# Fitting a nanobody to an actinomycete nucleotidyltransferase

The target was a nucleotidyltransferase family protein from Actinomycetes, and the binder was a nanobody.

Target sequence: MIDLMRRAGDDVRVFGSVARGADADGSDIDLLFTPRRPIDLMDLADLDIRLTELVGYPVEAVPDTDLRDAIRERVLAEAVPL

Starting nanobody: QVQLQESGGGLVQAGGSLRLSCAASGNVSSVDAYGWYRQAPGKERELVASIQNDGSTNYADSVKGRFTISRDNAKNTVYLQMNSLKPEDTAVYYCAAVRRNPYYILGRGRFLTVYWGQGTQVTVSS

Predicted starting complex, target first:
């Protein structure tokens, strides 16, 4: 997981229910990262697919540059470094 | 909400060509990018080509110079032209479409949705 995320970007963090230790809602593992370069959406989808295959559980990587401003502040306050 | 139907697969001799088609229907205006994946028996699924709405394309190293992705917006159809085919290109080929959720909220739904076709078999004989 770490090697795949390092190729895509920096500052990888866990957020959402996994970051709080509460994954009871059938939630994915949610990762936040800072892309090193613009990432097209098919490559981002492929990253999610490859991470899910590696971990054996649903994973979604969300670039911090694509968050709406109001959501961005909440996610950054909640996110936990890997 | 987006349906994808592949066609054009089949049996071909090494060195030959095939053209795959992916007809998209439903809420096609919401799609941000299309791609072709392949999966050979016992192997992981591989993204081989993609095309974004702005027309930019990307290819896996294993197919560069041999495969070309394109789209016809009037027909809502994406193509994969496969030339100089090799036995190692034998796989089920899947069309994929990806949509970004513009109203994504932390912990509510997904940032991306991926739609898959049912796949079409390509077999390259030596």
């Amino acid at each position: 997981m770490i090697d795949l995320m390092r190729r895509a970007g920096d500052d990888v963090r866990v957020f959402g229910s996994v970051a709080r230790g509460a994954d009871a809602d059938g939630s994915d593992i949610d990762l936040l990262f800072t892309p090193r370069r613009p990432i097209d959406l098919m490559d981002l989808a492929d990253l999610d697919i490859r991470l899910t295959e590696l971990v054996g559980y649903p994973v979604e990587a969300v670039p911090d540059t694509d968050l709406r401003d109001a959501i961005r502040e909440r996610v950054l306050a909640e996110a936990v470094p890997l | 909400q987006v349906q994808l139907q592949e066609s054009g697969g089949g049996l071909v001799q090494a060195g030959g060509s095939l053209r795959l088609s992916c007809a998209a229907s439903g809420n096609v205006s919401s799609v941000d990018a299309y791609g072709w994946y392949r999966q050979a028996p016992g192997k992981e699924r591989e993204l081989v080509a993609s095309i974004q709405n702005d027309g930019s394309t990307n290819y896996a190293d294993s197919v560069k110079g041999r495969f070309t992705i394109s789209r016809d917006n009037a027909k809502n159809t994406v193509y994969l032209q496969m030339n100089s085919l090799k036995p190692e290109d034998t796989a089920v080929y899947y069309c994929a479409a990806v949509r970004r959720n513009p109203y994504y909220i932390l912990g509510r739904g997904r940032f991306l949705t991926v739609y898959w076709g049912q796949g079409t078999q390509v077999t390259v004989s030596s």

Every complex described here was modelled, so structures and binding outcomes alike are predictions rather than measurements. Residues are numbered sequentially along each chain, not by an antibody scheme.

The starting nanobody lay against a target helix carrying Leu41, Met42, Leu44, Ala45, Asp46 and Ile49. Binder Ala33, Leu47, Ser50 and Val98 gathered around target Met42, while framework Tyr37 hydrogen-bonded to target Asp46 and CDR2 met target Asp40. CDR3 reached further, making backbone hydrogen bonds to target Glu60 and touching a hydrophobic patch at target Phe15 and Val75.

## Mutant 1

Asp32→Asn + Leu106→Phe + Phe111→Val altered the binder's CDR1 and CDR3. Asp32 had touched target Leu41, Leu106 had rested on target Phe15 and Val75, and Phe111 had covered target Leu44, Val62, Pro63 and Asp66.

The predicted effect on binding was neutral, so the starting design stayed. Phe106 added target Ile71, while Val111 lost the ring's packing but kept its backbone bond to target Glu60. Gains and losses may have cancelled.

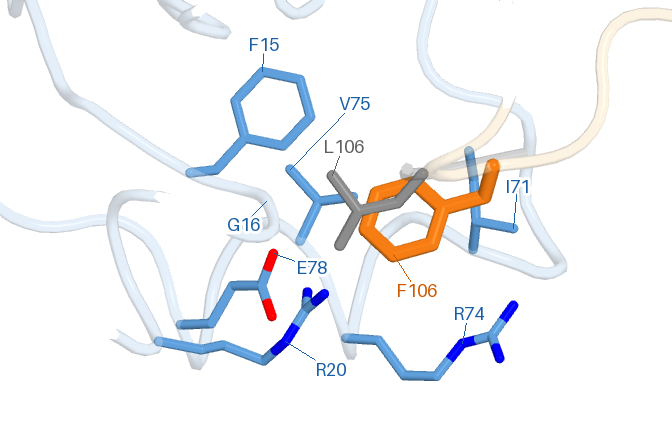
Leu106→Phe beside target Phe15, Ile71 and Val75, with the old side chain gray, the new one orange and target residues blue. Throughout, dashed lines are the polar contacts of just the one model drawn; the text follows the consensus of the predictions, so the two can differ.

## Mutant 2

In Ala96→Val + Arg100→His + Leu106→Gln, the original alanine had grazed target Met42, the arginine had touched target Leu41, and the leucine had lain on target Phe15 and Val75.

The combination neither helped nor hurt modelled binding and was set aside. Val96 reached Met42, His100 kept Leu41, and Gln106 held only Phe15. The hydrophobic patch apparently tolerated a polar partner in this setting.

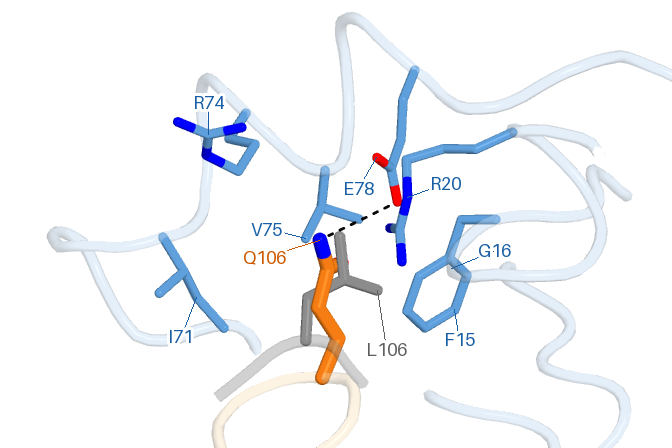
Leu106→Gln near target Phe15, Ile71 and Val75.

## Mutant 3

Val98→Trp enlarged a CDR3 residue that had nestled against Leu41, Met42 and Ala45 on the target helix.

Predicted affinity fell sharply, and valine was retained. The mutant could not be placed reliably on the target, so there were no new contacts to interpret. Most likely the indole was too big for a space that suited valine.

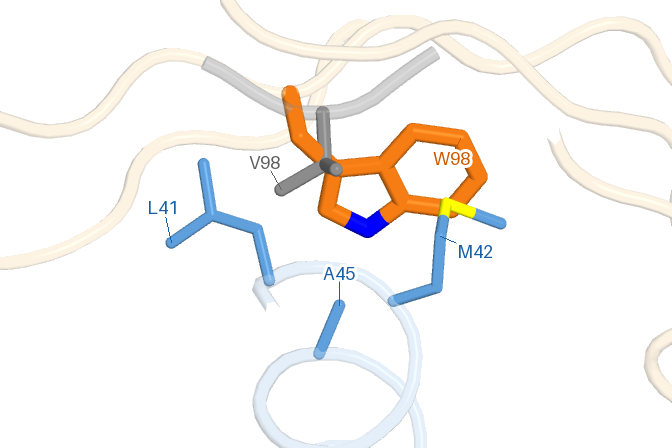
Val98→Trp with target Leu41, Met42 and Ala45.

## Mutant 4

Asp32→Phe + Gly109→Lys + Leu112→Val came next. Asp32 had contacted target Leu41, and Gly109 had skimmed target Glu60. Leu112 had sat against target Leu44 and Ala45, with a backbone hydrogen bond to Glu60.

Computed binding was down, and the mutant was dropped. Phe32 still touched Leu41, Lys109 found no stable partner, and Val112 kept only Ala45. A shorter reach at 112 could explain the loss, although that mutation was not tested alone.

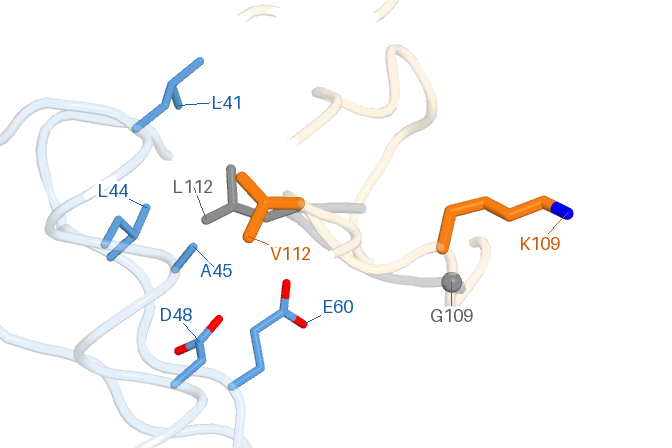
Leu112→Val and Gly109→Lys near target Leu44, Ala45 and Glu60.

## Mutant 5

Tyr103→Glu + Arg110→Val + Leu112→Tyr replaced a tyrosine that had brushed target Arg68, an arginine salt-bridged to target Asp28, and the leucine on target Leu44 and Ala45.

The predicted effect was unfavorable, and none was kept. Glu103 remained peripheral, and Val110 traded the salt bridge for a backbone bond to target Glu60. Tyr112 met target Leu41, Leu44 and Asp66, while binder Phe111 lost Leu44. Either crowding at 112 or a more negative loop facing acidic residues may have been responsible.

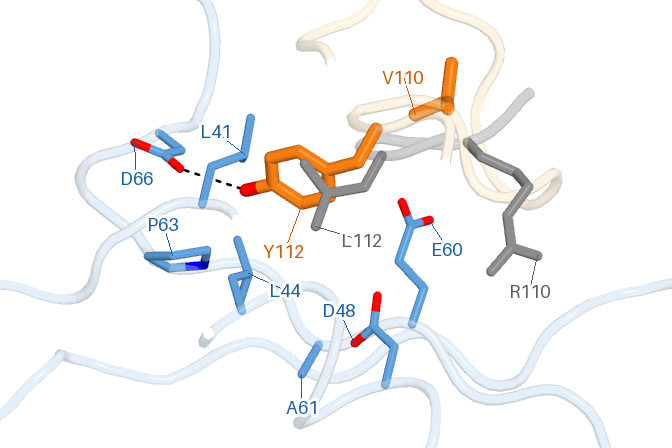
Leu112→Tyr and Arg110→Val among target Leu41, Leu44, Glu60 and Asp66.

## Mutant 6

Asp32→Ser + Gly35→His changed CDR1, where Asp32 had leaned on target Leu41 and Gly35 had only just reached target Met42.

The pair hurt modelled binding badly and was discarded. No dependable binding geometry emerged. I suspect that histidine crowded Met42 where glycine had left room, but the serine's contribution could not be separated.

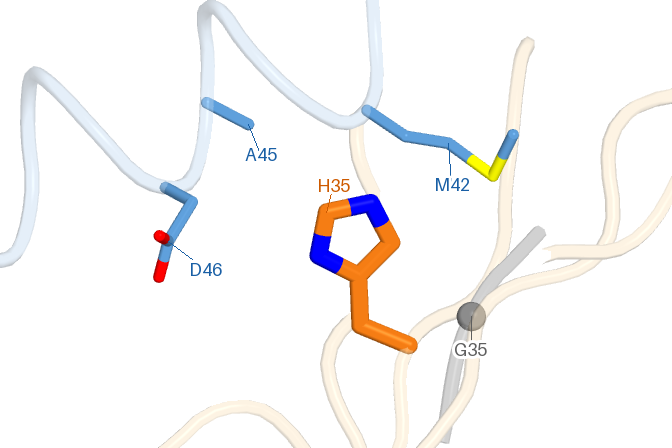
Gly35→His with target Met42, Ala45 and Asp46.

## Mutant 7

Tyr34→Val removed a ring from a CDR1 position that had made only glancing contact with target Met42.

Predicted affinity was maintained, and the starting design remained the best design so far. Val34 was just as marginal, and some packing elsewhere loosened without evident cost. The ring probably contributed little to the interface.

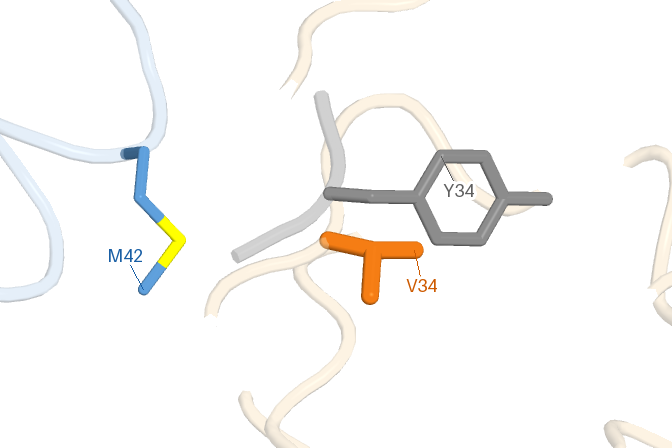
Tyr34→Val near target Met42.

## Mutant 8

Val98→Ile added a single carbon to the binder side chain facing target Leu41, Met42 and Ala45.

Computed binding went down, so valine stayed. Ile98 kept Met42 and Ala45 but lost Leu41, and binder Ala33 came away from Met42. Together with the tryptophan result, this suggested a snug site where even modest extra bulk disturbed the packing.

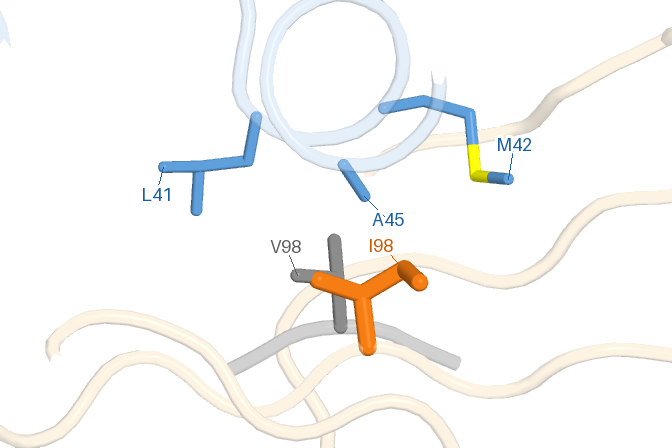
Val98→Ile against target Leu41, Met42 and Ala45.

## Mutant 9

Ala33→Gly + Tyr104→Met + Ile105→Val trimmed three binder residues. Ala33 had touched target Met42, Tyr104 had lain on target Val62, and Ile105 had grazed target Ile71.

The effect on predicted binding was negligible, and the mutations were not adopted. All three new residues made little or no contact, but binder Arg110 gained a salt bridge to target Asp48, which may have compensated.

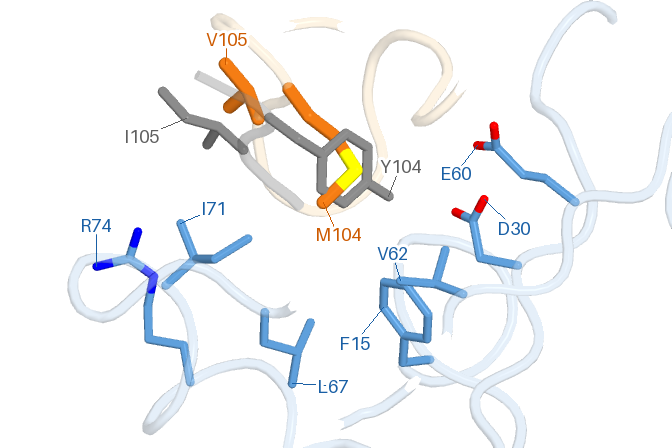
Tyr104→Met and Ile105→Val near target Phe15, Val62 and Ile71.

## Mutant 10

Ser50→His + Asn58→Lys + Pro102→Tyr spanned CDR2 and CDR3. Ser50 had touched target Met42, Asn58 had hydrogen-bonded to target Asp40, and Pro102 had skimmed target Arg68.

These mutations helped modelled binding, and the mutant became the best design so far. His50 kept Met42 and hydrogen-bonded to Asp40, Lys58 formed salt bridges with target Asp40 and Asp43, and Tyr102 made a backbone hydrogen bond with Arg68. A donor and a positive charge plausibly suited this acidic end of the helix, though no mutation could be credited individually.

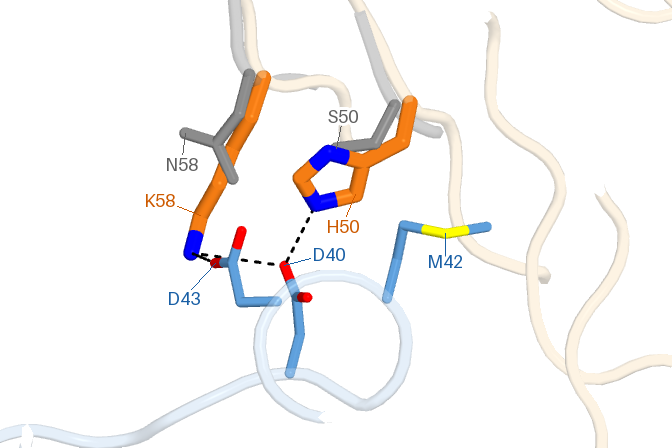
Ser50→His and Asn58→Lys beside target Asp40, Met42 and Asp43.

## Mutant 11

On that new background, Phe111→Gly removed a binder ring that had rested on target Leu44, Glu60, Val62 and Asp66.

Predicted affinity held roughly steady, and phenylalanine was retained. Gly111 preserved the backbone bond to Glu60, although binder Leu112 lost its own. The ring evidently mattered less than its packing implied, and the contacts did not show why.

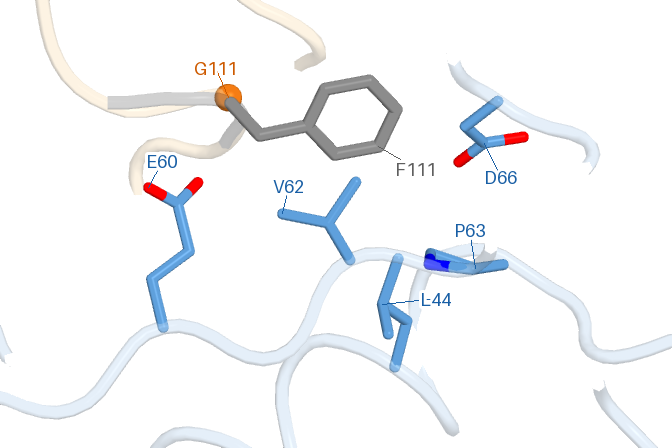
Phe111→Gly with target Leu44, Glu60, Val62 and Asp66.

## Mutant 12

Tyr102→His + Leu112→Ile exchanged the tyrosine that had a backbone bond with target Arg68 and the leucine seated on target Leu44 and Ala45.

Computed binding was flat, so neither was carried forward. His102 had no lasting contact, while Ile112 kept all of leucine's interactions and added target Leu41. Alongside the valine and tyrosine mutants, this hinted that position 112 preferred an aliphatic side chain of leucine's size.

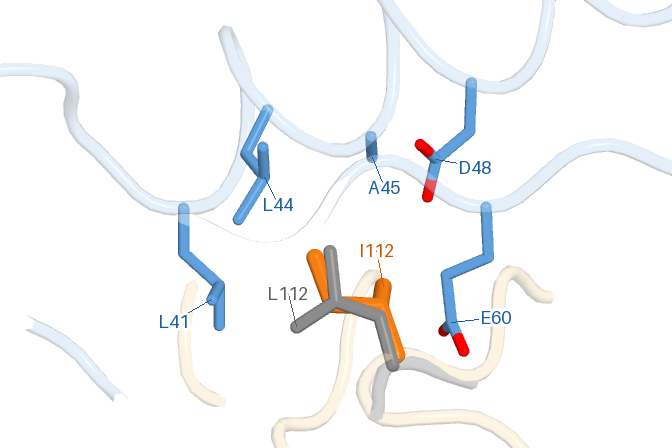
Leu112→Ile beside target Leu41, Leu44, Ala45 and Glu60.

## Mutant 13

Lys58→Ile + Arg100→Glu replaced two basic binder residues. Lys58 had paired with target Asp40 and Asp43, and Arg100 had lain against target Leu41.

The predicted effect was strongly unfavorable, and the pair was rejected. Ile58 scarcely reached the aspartates, though Glu100 still touched Leu41. The nanobody shifted, and its Arg110 lost the salt bridge to target Asp28. Making the binder more negative against this acidic surface was the likely problem, with either mutation potentially contributing.

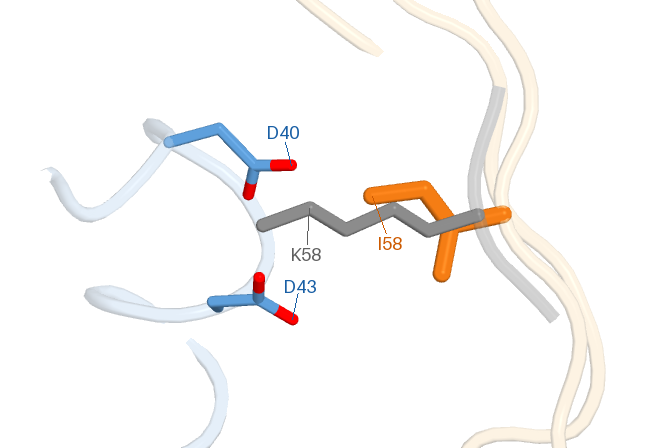
Lys58→Ile opposite target Asp40 and Asp43.

## Mutant 14

Arg100→Leu + Leu106→Ile + Gly109→Ile made CDR3 more hydrophobic. Arg100 had touched target Leu41, Leu106 had covered target Phe15, Arg74 and Val75, and Gly109 had brushed target Glu60.

The set hurt modelled binding and was left behind. Leu100 stayed on Leu41, but Ile106 disengaged and Ile109 settled on target Phe15 and Ile71. The binder moved, breaking the salt bridges from its Lys58 to target Asp40 and its Arg110 to target Asp28. The new packing probably did not repay those losses.

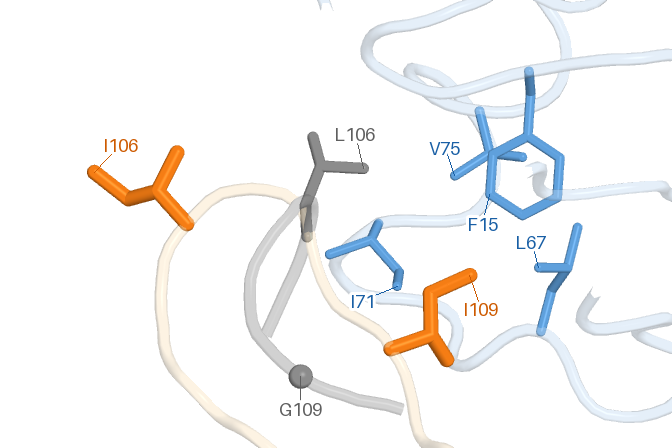
Gly109→Ile and Leu106→Ile near target Phe15, Ile71 and Val75, with the old binder superimposed on the new pose.

## Mutant 15

Leu106→Pro + Phe111→Tyr altered the leucine on target Phe15, Arg74 and Val75 and the ring over target Leu44, Glu60, Val62 and Asp66.

Predicted affinity increased, making this the best design so far. Pro106 lay against target Phe15, Ile71 and Val75, while Tyr111 kept most of the ring's contacts and hydrogen-bonded to Asp66. Binder Tyr104 also regained Val62 and made a backbone bond with target Arg68. The hydroxyl may have suited the carboxylate, and proline may have steadied the loop, but their effects were not separated.

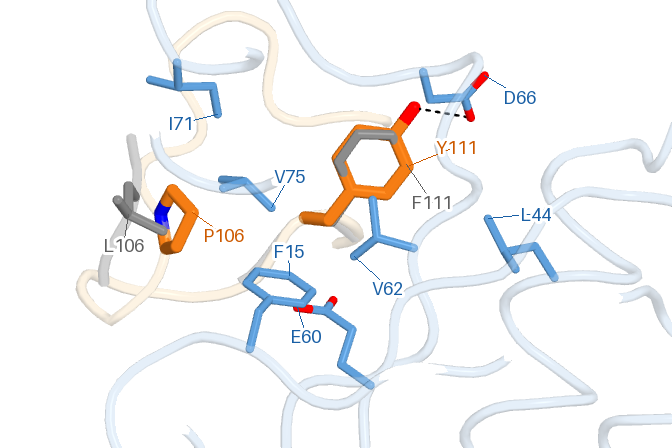
Phe111→Tyr and Leu106→Pro with target Phe15, Leu44, Val62, Asp66 and Ile71.

## Mutant 16

Ala96→Trp + Tyr111→Val enlarged one binder residue and shrank another. Ala96 had hardly reached target Met42, whereas Tyr111 had covered target Leu44 and Val62 and bonded to target Asp66 and Glu60.

Computed binding was down steeply, and neither mutation was kept. Trp96 pressed against target Met42, Ala45, Asp46 and Ile49, and binder Tyr37 lost its packing on Asp46. Val111 retained only the Glu60 backbone bond. Because small residues at 111 had been tolerated earlier, crowding by tryptophan seemed likelier, though losing the tyrosine could also have mattered.

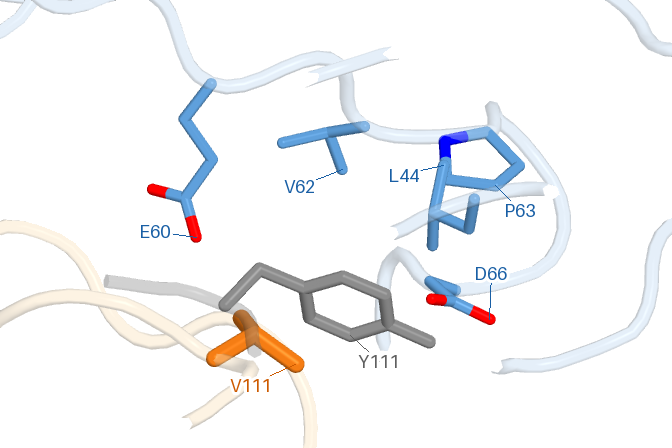
Tyr111→Val near target Leu44, Glu60, Val62 and Asp66.

## Mutant 17

Tyr102→Ile put a branched aliphatic residue at the CDR3 position that had made a backbone hydrogen bond with target Arg68.

The predicted effect on binding was favorable, and the mutation was kept. Ile102 only grazed Arg68, while binder Arg100 regained target Leu41. These contacts did not really explain the gain, which may have come from the loop's conformation.

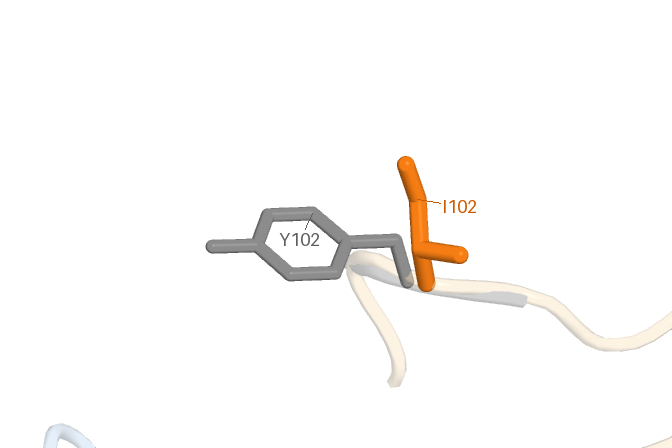
Tyr102→Ile, with no target residue close enough to be drawn.

## The final design and what the target wants

Mutant 17 was the best design overall, with far better predicted binding than the start. It carried Ser50→His + Asn58→Lys + Pro102→Ile + Leu106→Pro + Phe111→Tyr, and its interface was modelled with confidence.

Final nanobody: QVQLQESGGGLVQAGGSLRLSCAASGNVSSVDAYGWYRQAPGKERELVAHIQNDGSTKYADSVKGRFTISRDNAKNTVYLQMNSLKPEDTAVYYCAAVRRNIYYIPGRGRYLTVYWGQGTQVTVSS

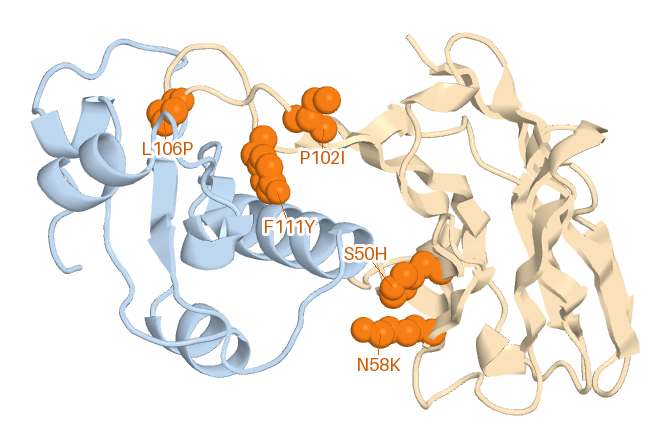
The whole final complex, with the target pale blue, the binder pale orange and side chains that differ from the start shown as orange spheres.

The predictions favor a close fit around target Leu41, Met42 and Ala45. On the binder, that means valine at 98, probably small residues at 35 and 96, and leucine or isoleucine at 112. Framework Tyr37, Leu47 and Trp116 also line this helix, though they were never varied.

Around that core, the predictions favor hydrogen-bond donors and positive charges facing the target's acidic residues. Binder His50 and Lys58 serve the patch at target Asp40 and Asp43, binder Arg110 pairs with target Asp28, Asp48 and Glu60, and binder Tyr111 bonds to target Asp66. That tyrosine is favored together with proline at binder position 106, over target Phe15 and Ile71. Isoleucine is preferred at binder position 102 despite making little contact.

The changes to avoid, by these predictions, are extra bulk against the central helix and combinations that strip positive charge from the binder. More contact is not enough in itself, since a large side chain can touch more of the target while predicted binding falls.